# Designing a nanobody against a malolactic fermentation activator

The target is the malolactic fermentation system transcriptional activator from Lactiplantibacillus.

Target sequence: MNERDLRYFCSLVETGNYTATATQFHVTQPAISAALKRLEADYQTTLLTQANHRAQLVTTAAGRILYIKANQLLKDFSQMALEVQHANDRQVRLGFSHVAGGIGYHD

Starting nanobody, numbered sequentially along the chain: QVQLQESGGGLVQPGGSLRLSCAASGRTSGILKMSWFRQAPGKEREFVAVASWDSGDTFYADSVQGRFTVSRDDAKNTVYLQMNSLKPEDTAVYYCAILGELRSGGFVTYWGQGTQVTVSA

Predicted complex (target, then binder):
């Protein structure tokens, strides 16, 4: 489990679409699927399920928890980077690019 | 069941502006995020912008940063995409997507049917 896999997972929840998520991160659809499978293996549970005739992706109870917690964790990563960069300065602001994948990655 | 209706697309000259709307109707327990995607002919659907419903945070694809702005109207369950300084490469069908919460607690994404934006001289 790593930050990249969590970003892919959060985006997959948000788009409901493997191809849309893969495009967002400039990777392949198999890379997104592999990230989901790694997370499911790490937690030994199913995070997303397909519902209804259109194969709509819906979070499981575990997937809901992971989405909420992963978004907060990724916000904390971004905030930590900013605080470290500014710890010694007097208003130096550095650009920090976050890849979209969940609530609050970018302002 | 949530239904999304995009509007505001059309034909515009380079350098022009358009404002897209995406109105959500139907039953939802809550909206977490609203996003815009686009698909140009012969290309895959690509991310354009996202707004978080609770925090108001936004994020933009590099190709539109500084030209496009997302805003929302909570009372109408509507999000807007203001597109300025339009270029021919912005020509695409624009889709909105909503991350919503089911009453069962699961998160699910709904897609609109899209609105055409054409930028040409």
């Amino acid at each position: 489990m790593n930050e990249r896999d969590l970003r892919y997972f959060c985006s997959l929840v948000e788009t409901g679409n493997y191809t849309a998520t893969a495009t967002q991160f400039h990777v392949t659809q198999p890379a997104i699927s592999a990230a989901l499978k790694r997370l499911e293996a790490d937690y030994q549970t199913t995070l997303l399920t397909q519902a209804n005739h259109r194969a709509q992706l819906v979070t499981t109870a575990a997937g809901r928890i992971l989405y909420i917690k992963a978004n907060q964790l990724l916000k904390d990563f971004s905030q930590m980077a900013l605080e470290v960069q500014h710890a010694n300065d007097r208003q130096v602001r550095l650009g920090f690019s976050h890849v979209a994948g969940g609530i609050g990655y970018h302002d | 069941q949530v239904q999304l209706q995009e509007s505001g697309g059309g034909l515009v000259q380079p350098g022009g502006s358009l404002r897209l709307s995406c109105a959500a109707s139907g039953r939802t327990s809550g909206i977490l995020k609203m996003s815009w995607f686009r698909q140009a002919p012969g290309k895959e659907r690509e991310f354009v912008a996202v707004a978080s419903w609770d925090s108001g945070d936004t994020f933009y694809a590099d190709s539109v940063q500084g030209r496009f702005t997302v805003s929302r109207d909570d009372a109408k369950n509507t999000v807007y995409l203001q597109m300025n300084s339009l270029k021919p490469e912005d020509t695409a069908v624009y889709y909105c997507a909503i991350l919503g919460e089911l009453r069962s607690g699961g998160f699910v994404t709904y897609w609109g049917q899209g609105t055409q934006v054409t930028v040409s001289a």

All structures and binding effects described here are computed predictions, not laboratory measurements.

## CDR3 and its neighbours

What happens when the first trial makes the binder changes S52D, G106A and F107L?

The combination is expected to enhance affinity and becomes the current lead. In CDR2, Asp52 forms a salt bridge with target Lys75, where serine had no lasting partner. In CDR3, Leu107 gives up phenylalanine's contact with target Ile68 but keeps the packing against Val13, Thr59, Arg64 and Tyr67 and the backbone hydrogen bonds to Thr59. Ala106 only grazes the target, while binder Lys33 gains a hydrogen bond to target Asn71. The new charge pair is a plausible contributor, though no change is tested alone.

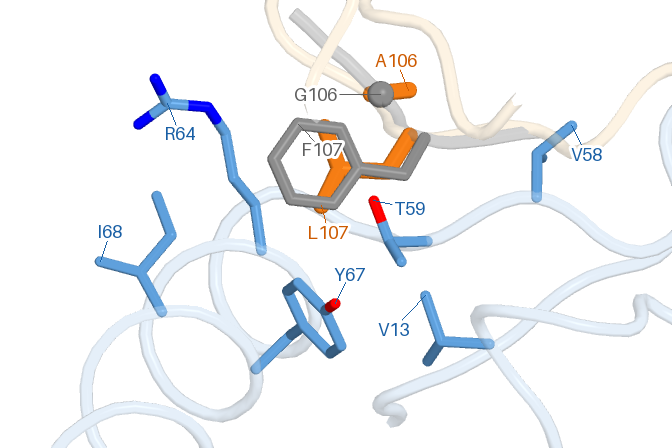
F107L and G106A beside target Val13, Thr59, Arg64, Tyr67 and Ile68, with old side chains gray, new ones orange and target residues blue. Each close-up shows one of several predicted models, with close polar atoms joined by dashes; some don't hold up in repeat predictions, and the text doesn't count them.

How does L107T fare in the same CDR3 slot?

Affinity is expected to fall sharply, and no reliable binding arrangement emerges. Threonine is shorter and more polar than leucine, so it probably cannot fill the space between target Val13, Tyr67 and the aliphatic stem of Arg64.

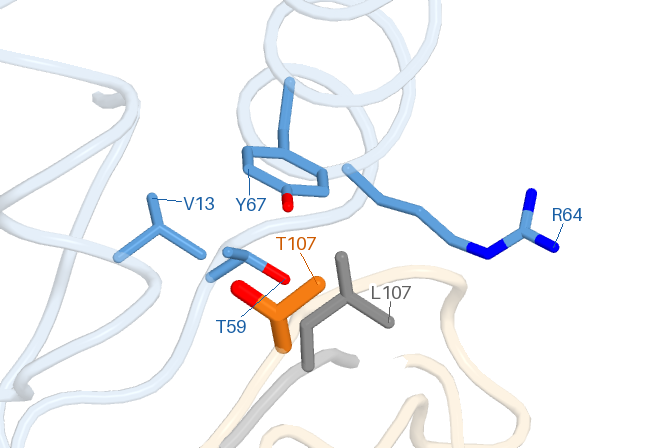
L107T, laid onto the earlier design's pose, near target Val13, Thr59, Arg64 and Tyr67.

What does swapping isomers with L99I do?

This CDR3 change is expected to reduce affinity greatly. Leu99 rests against target Val13 and Tyr67; isoleucine keeps Tyr67 but trades Val13 for Glu14, and the nanobody shifts. Branching closer to the backbone seems to fit this surface poorly, despite equal size and similar hydrophobicity.

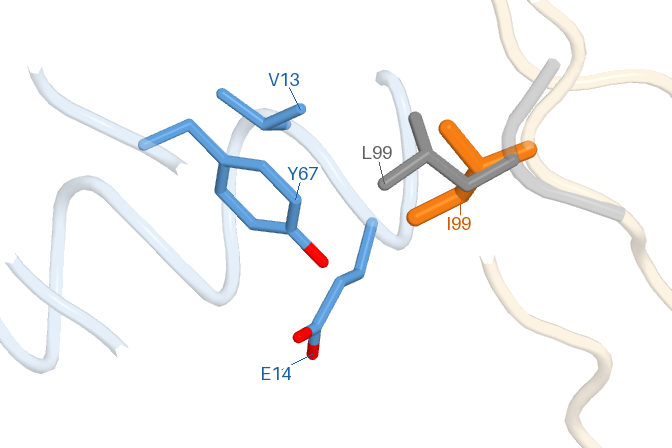
L99I with target Val13, Glu14 and Tyr67.

And if a trial introduces three rings through D52W, E101W and T109H?

A large loss of affinity is expected, with no dependable pose. The changes remove the acids that pair with target Lys75 and Arg64, along with a threonine that hydrogen-bonds to the backbone of target Val13 and Glu14. Lost charge pairing or added bulk could be responsible.

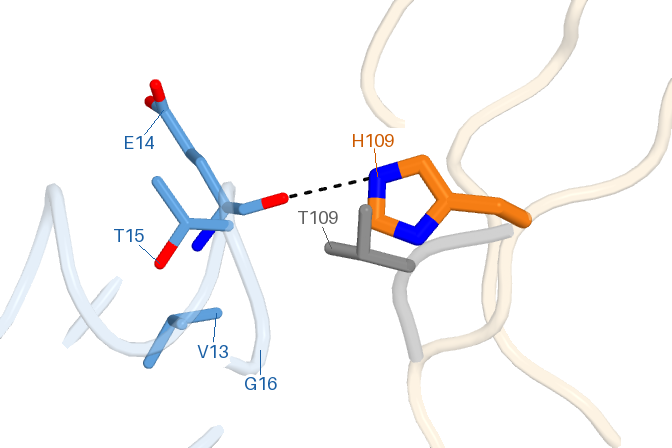
T109H beside target Val13, Glu14, Thr15 and Gly16.

## CDR2 and the flanks of CDR3

How does CDR2 respond to D52L, T58D and F59T?

Together they are expected to reduce affinity. Leu52 cannot form the salt bridge to target Lys75, and binder Thr59 loses phenylalanine's packing on target His98, Gly104 and Tyr105. Asp58, like the threonine before it, finds no steady partner. Binder Lys33 also lets go of target Asn71, so both polar and nonpolar contacts disappear.

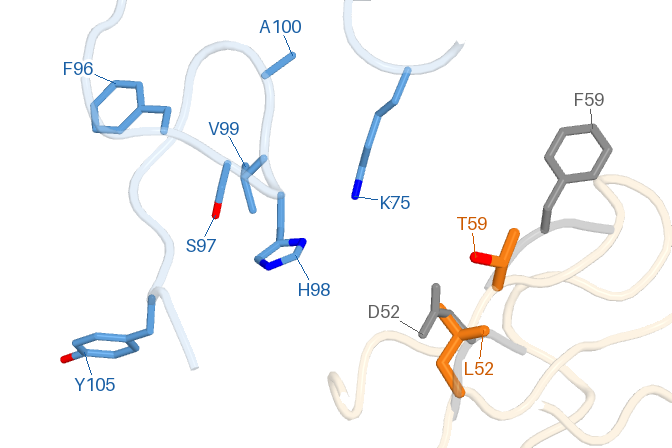
F59T and D52L with target Lys75, His98, Tyr105 and nearby residues.

What comes of combining D52S, L99Y and L107Y?

This trial is expected to reduce affinity severely and yields no convincing complex. Ser52 gives up the charge facing target Lys75, while two tyrosines replace the leucines that share target Val13 and Tyr67. Crowding is plausible, although the starting design accommodates phenylalanine at 107, so a ring there cannot be the whole explanation.

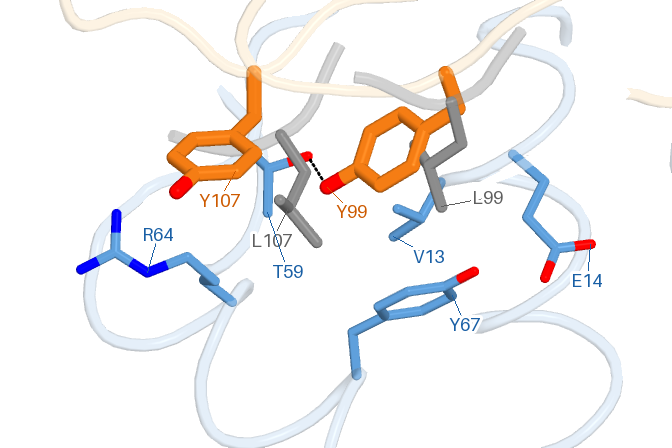
L107Y and L99Y near target Val13, Glu14, Thr59, Arg64 and Tyr67.

What does G105E do next to target Arg64?

Lower affinity is expected. The backbone of binder Gly105 hydrogen-bonds to that arginine, whereas glutamate merely brushes it and target Thr60 and Ala61, forming no salt bridge. Packing elsewhere is reshuffled too. Glycine may permit a CDR3 backbone shape that a side chain disturbs.

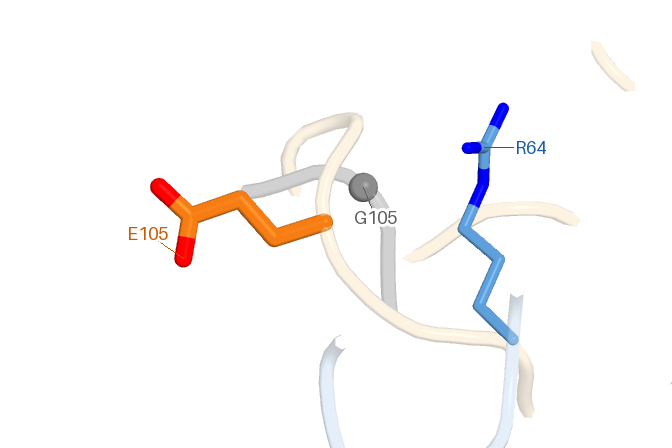
G105E beside target Arg64.

Where do D52Y, L99I and A106T take the design?

They are expected to cut affinity steeply, leaving no trustworthy pose. Tyr52 removes the acid paired with target Lys75, and Thr106 enlarges a residue that hardly meets the target. L99I already carries a large predicted penalty alone, so this trial says little about the other two.

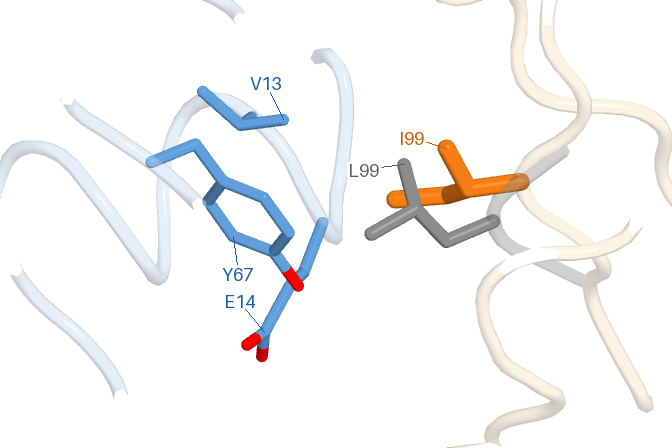
L99I among target Val13, Glu14 and Tyr67.

What about L32F, F59Y and Y110L, one in each CDR?

Much weaker binding is expected. Phe32 reaches target Ile68, but Tyr59 loses the packing on target His98, Gly104 and Tyr105, and Leu110 remains marginal beside target Gln56. The nanobody moves, and its Leu107 parts from target Val13. One new hydrophobic contact apparently does not offset disturbing the established ones.

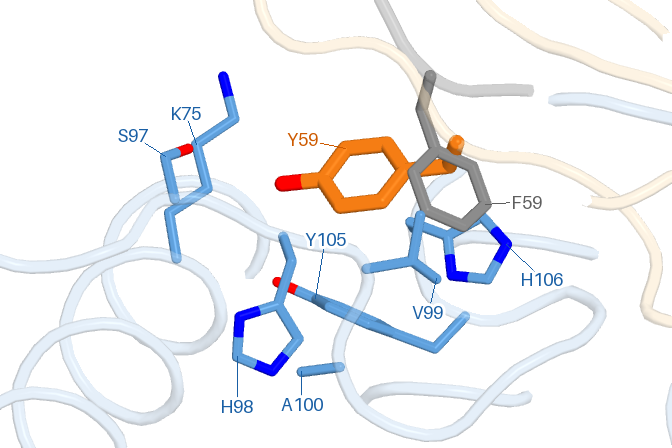
F59Y with target Lys75, His98, Tyr105 and their neighbours.

What is the effect of T58A, at a CDR2 position with no steady target contact?

The change is expected to enhance affinity, and this variant becomes the current lead. Ala58 only skims target Asp107, so the contacts do not explain the gain.

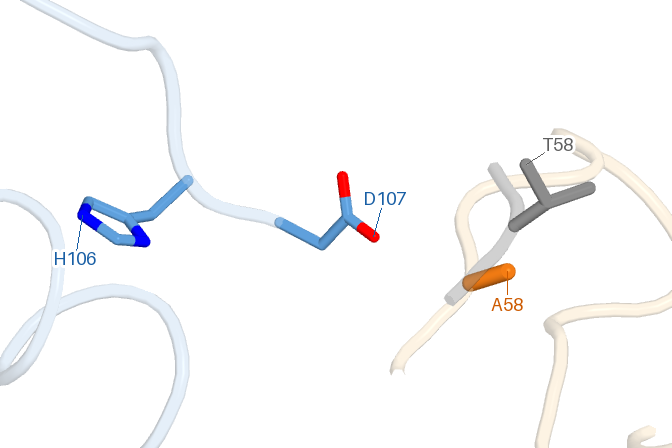
T58A near target His106 and Asp107.

## Around target Arg64, Glu14 and the short strand

How does G105Y compare with the current lead?

It is expected to reduce affinity substantially. Tyrosine lies against target Ala61, but the backbone hydrogen bond to target Arg64 disappears, as it does with glutamate. Two very different side chains losing the same bond suggests that glycine's compactness or flexibility matters here.

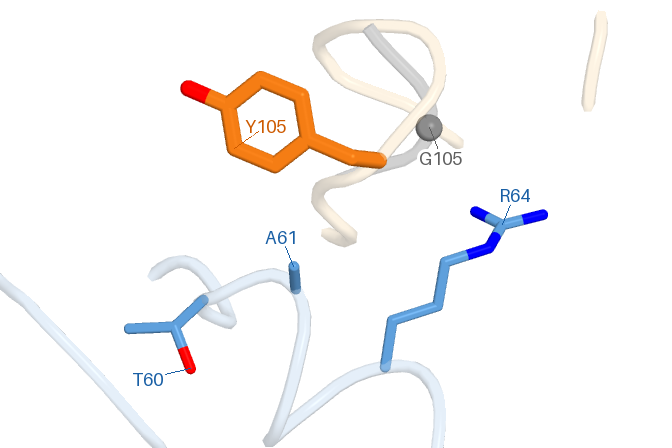
G105Y with target Thr60, Ala61 and Arg64.

What follows from K33S, V50R and L107M?

A steep drop in affinity is expected. Ser33 loses lysine's salt bridge to target Glu14 and hydrogen bond to Asn71. Arg50 takes over the Glu14 pairing, and binder Asp57 gains a bridge to target Lys75. Met107 keeps the backbone bonds to target Thr59 but no longer packs on Val13. Replacing a salt bridge from another position may not make up for the surrounding fit.

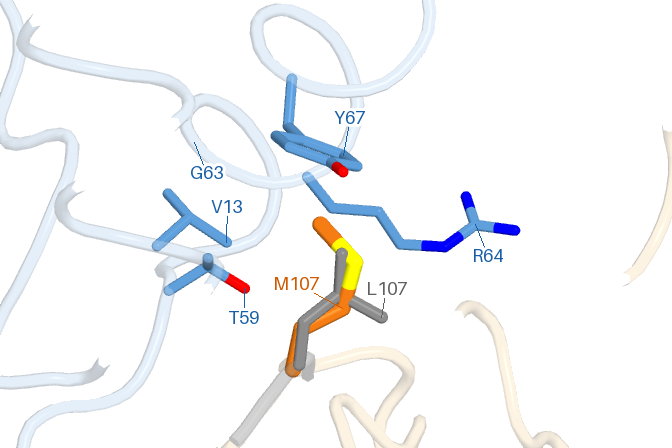
L107M beside target Val13, Thr59, Gly63, Arg64 and Tyr67.

How do the modest enlargements V50L and A106S turn out?

The pair is expected to reduce affinity heavily, and no credible pose is found. Binder Val50 and Ala106 make only glancing contact with target Glu14 and Thr59, respectively. Leucine might crowd its surroundings, but those contacts cannot account for so large an effect.

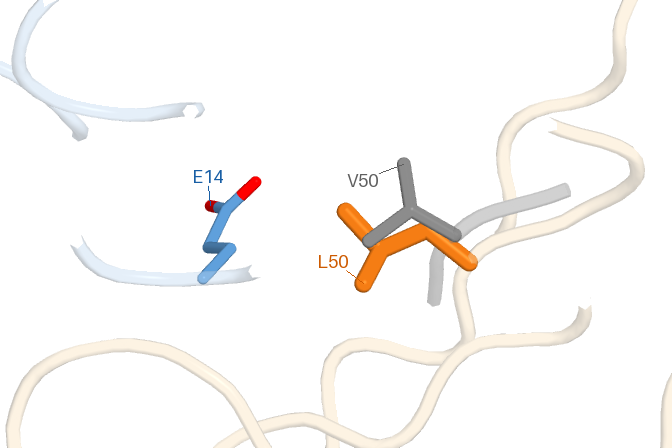
V50L, laid onto the earlier design's pose, beside target Glu14.

What does a trial of D57N, G105V and V108I show?

Affinity is expected to be far lower. Neither Asp57 nor Asn57 has a steady partner in this comparison, and Ile108 retains valine's packing on target Gln56 and Val58. Val105 loses the backbone bond to target Arg64, which binder Ser104 picks up as the pose shifts. Given the single changes at 105, losing glycine is the leading suspect.

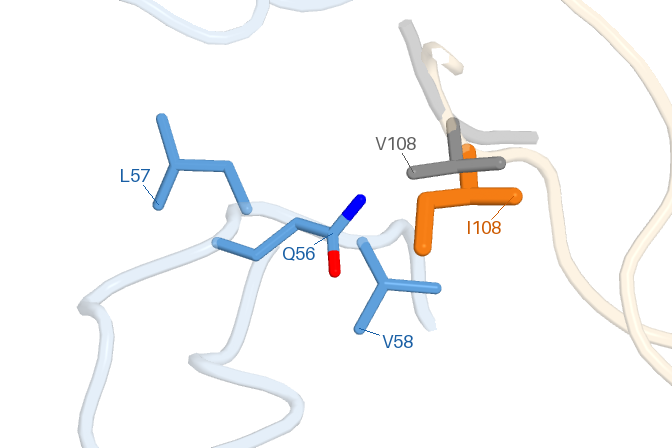
V108I along target Gln56, Leu57 and Val58.

What does the longer side chain of A106Q bring?

Affinity is expected to stay about the same, and the current lead is retained. Glutamine packs on target Val58 and hydrogen-bonds to the backbone of target Thr59, which alanine scarcely reaches. The cost of ordering and desolvating a flexible polar side chain may cancel these additions.

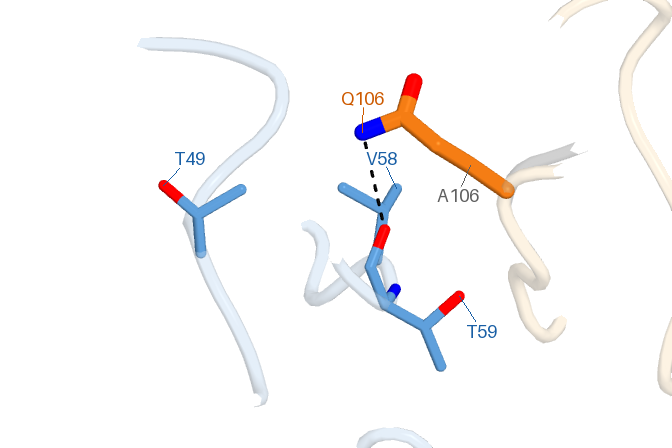
A106Q with target Thr49, Val58 and Thr59.

## The polar patch at target Glu14, Asn71 and Lys75

What happens on trimming two side chains with V50S and T109A?

This trial is expected to enhance affinity, and both changes pass into the current lead. Ser50 has no steady target contact. Ala109 still packs on target Thr15 but gives up threonine's hydrogen bonds to Val13, Glu14 and Gln56. Meanwhile, binder Asp52 gains a hydrogen bond to target Asn71, and binder Asp57 bridges to target Lys75. The smaller residues may let CDR2 settle more favorably, though their separate roles are unknown.

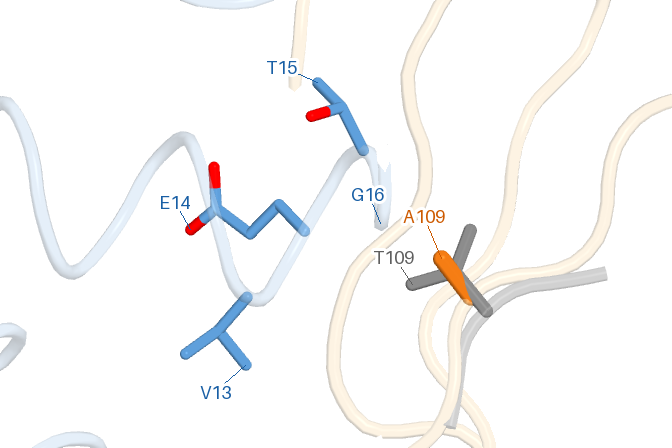
T109A beside target Val13, Glu14, Thr15 and Gly16.

How does CDR1 take K33H?

Little change in affinity is expected, so the current lead keeps Lys33. Histidine still packs on target Glu14 and hydrogen-bonds to it, but lacks lysine's salt bridge and its bond to target Asn71. A well-placed polar contact with Glu14 may be enough without a full positive charge.

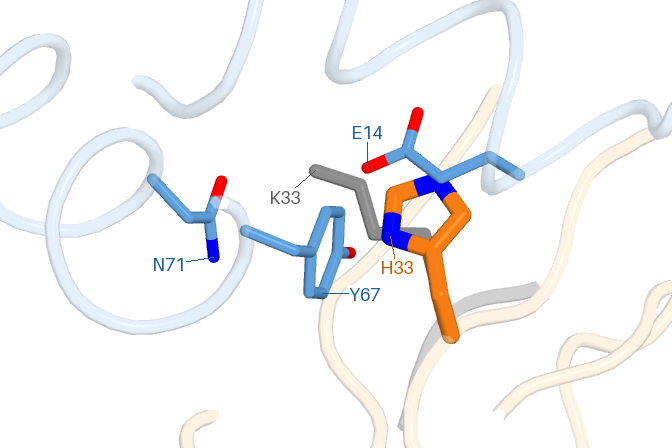
K33H with target Glu14, Tyr67 and Asn71.

What results from K33R, A106Y and V108Y?

They are expected to reduce affinity drastically, with no well-defined complex. Arginine preserves the charge facing target Glu14 but is bulkier, and the tyrosines replace small residues beside the target strand spanning Gln56 to Thr59. Crowding is a reasonable guess, though it cannot be assigned to one change.

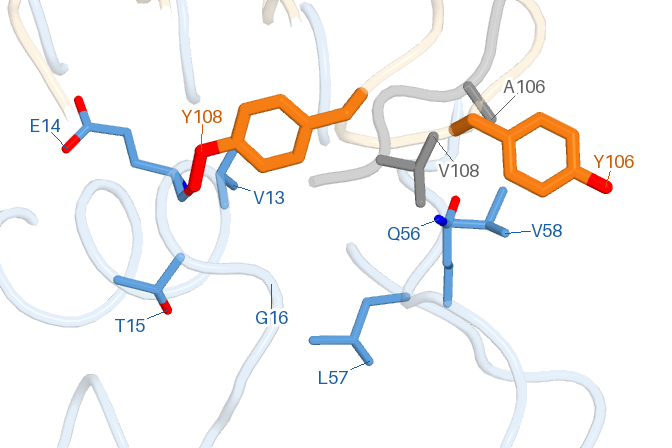
A106Y and V108Y near target Val13 to Gly16 and Gln56 to Val58.

What if D52L and D57G remove two CDR2 acids?

A major reduction in affinity is expected. Both salt bridges to target Lys75 vanish, as do the hydrogen bonds from binder Asp52 and Lys33 to target Asn71. Neither replacement finds a steady partner, suggesting that the acids help hold this polar network together.

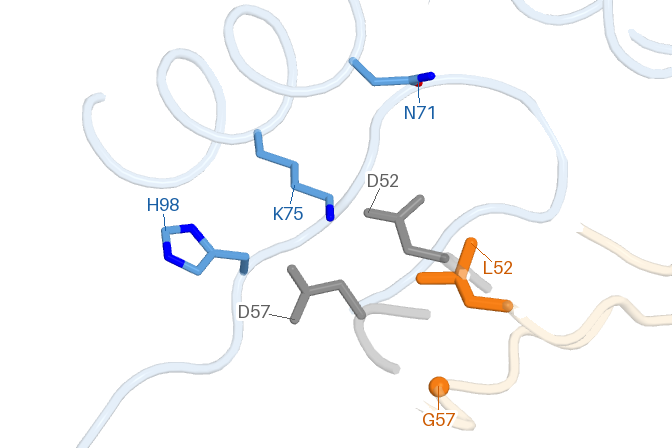
D52L and D57G with target Asn71, Lys75 and His98.

## What this target wants

The best design overall carries V50S, S52D, T58A, G106A, F107L and T109A. Its interface is confidently modelled, and it is expected to bind far more strongly than the starting nanobody.

Final sequence: QVQLQESGGGLVQPGGSLRLSCAASGRTSGILKMSWFRQAPGKEREFVASADWDSGDAFYADSVQGRFTVSRDDAKNTVYLQMNSLKPEDTAVYYCAILGELRSGALVAYWGQGTQVTVSA

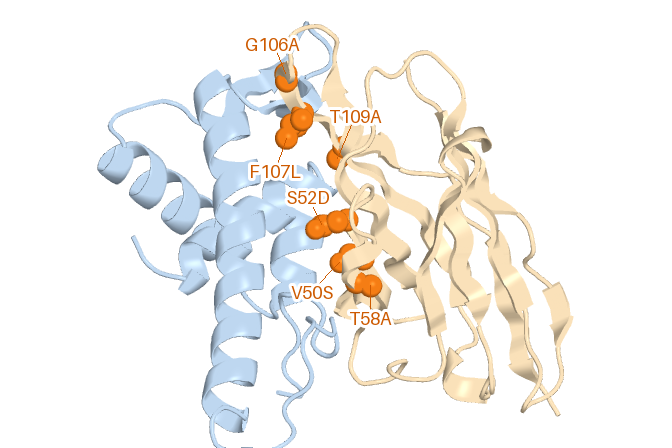
The whole final complex, with the target pale blue, the binder pale orange and side chains that differ from the start as orange spheres.

The predictions favor leucines at binder positions 99 and 107, packed against target Val13 and Tyr67. The backbone at 107 pairs with target Thr59, and binder Val108 covers target Gln56 and Val58. Binder Gly105 and Glu101 hold target Arg64 through a backbone hydrogen bond and a salt bridge.

On the polar side, they favor aspartates at binder 52 and 57 facing target Lys75, and lysine or histidine at binder 33 facing target Glu14. Small residues suit binder 50, 58 and 109, while 106 accepts alanine or glutamine. Binder Phe59 adds packing on target Ile103. The framework residues Phe37, Glu44, Phe47 and Trp111 contact target Thr15, Thr23 and Gln24, but are never varied.

The predictions argue against isoleucine at binder 99, threonine at 107, replacing Gly105 and stripping the CDR2 acids. Combinations that add bulky rings also fare poorly, and an extra contact does not by itself raise predicted affinity.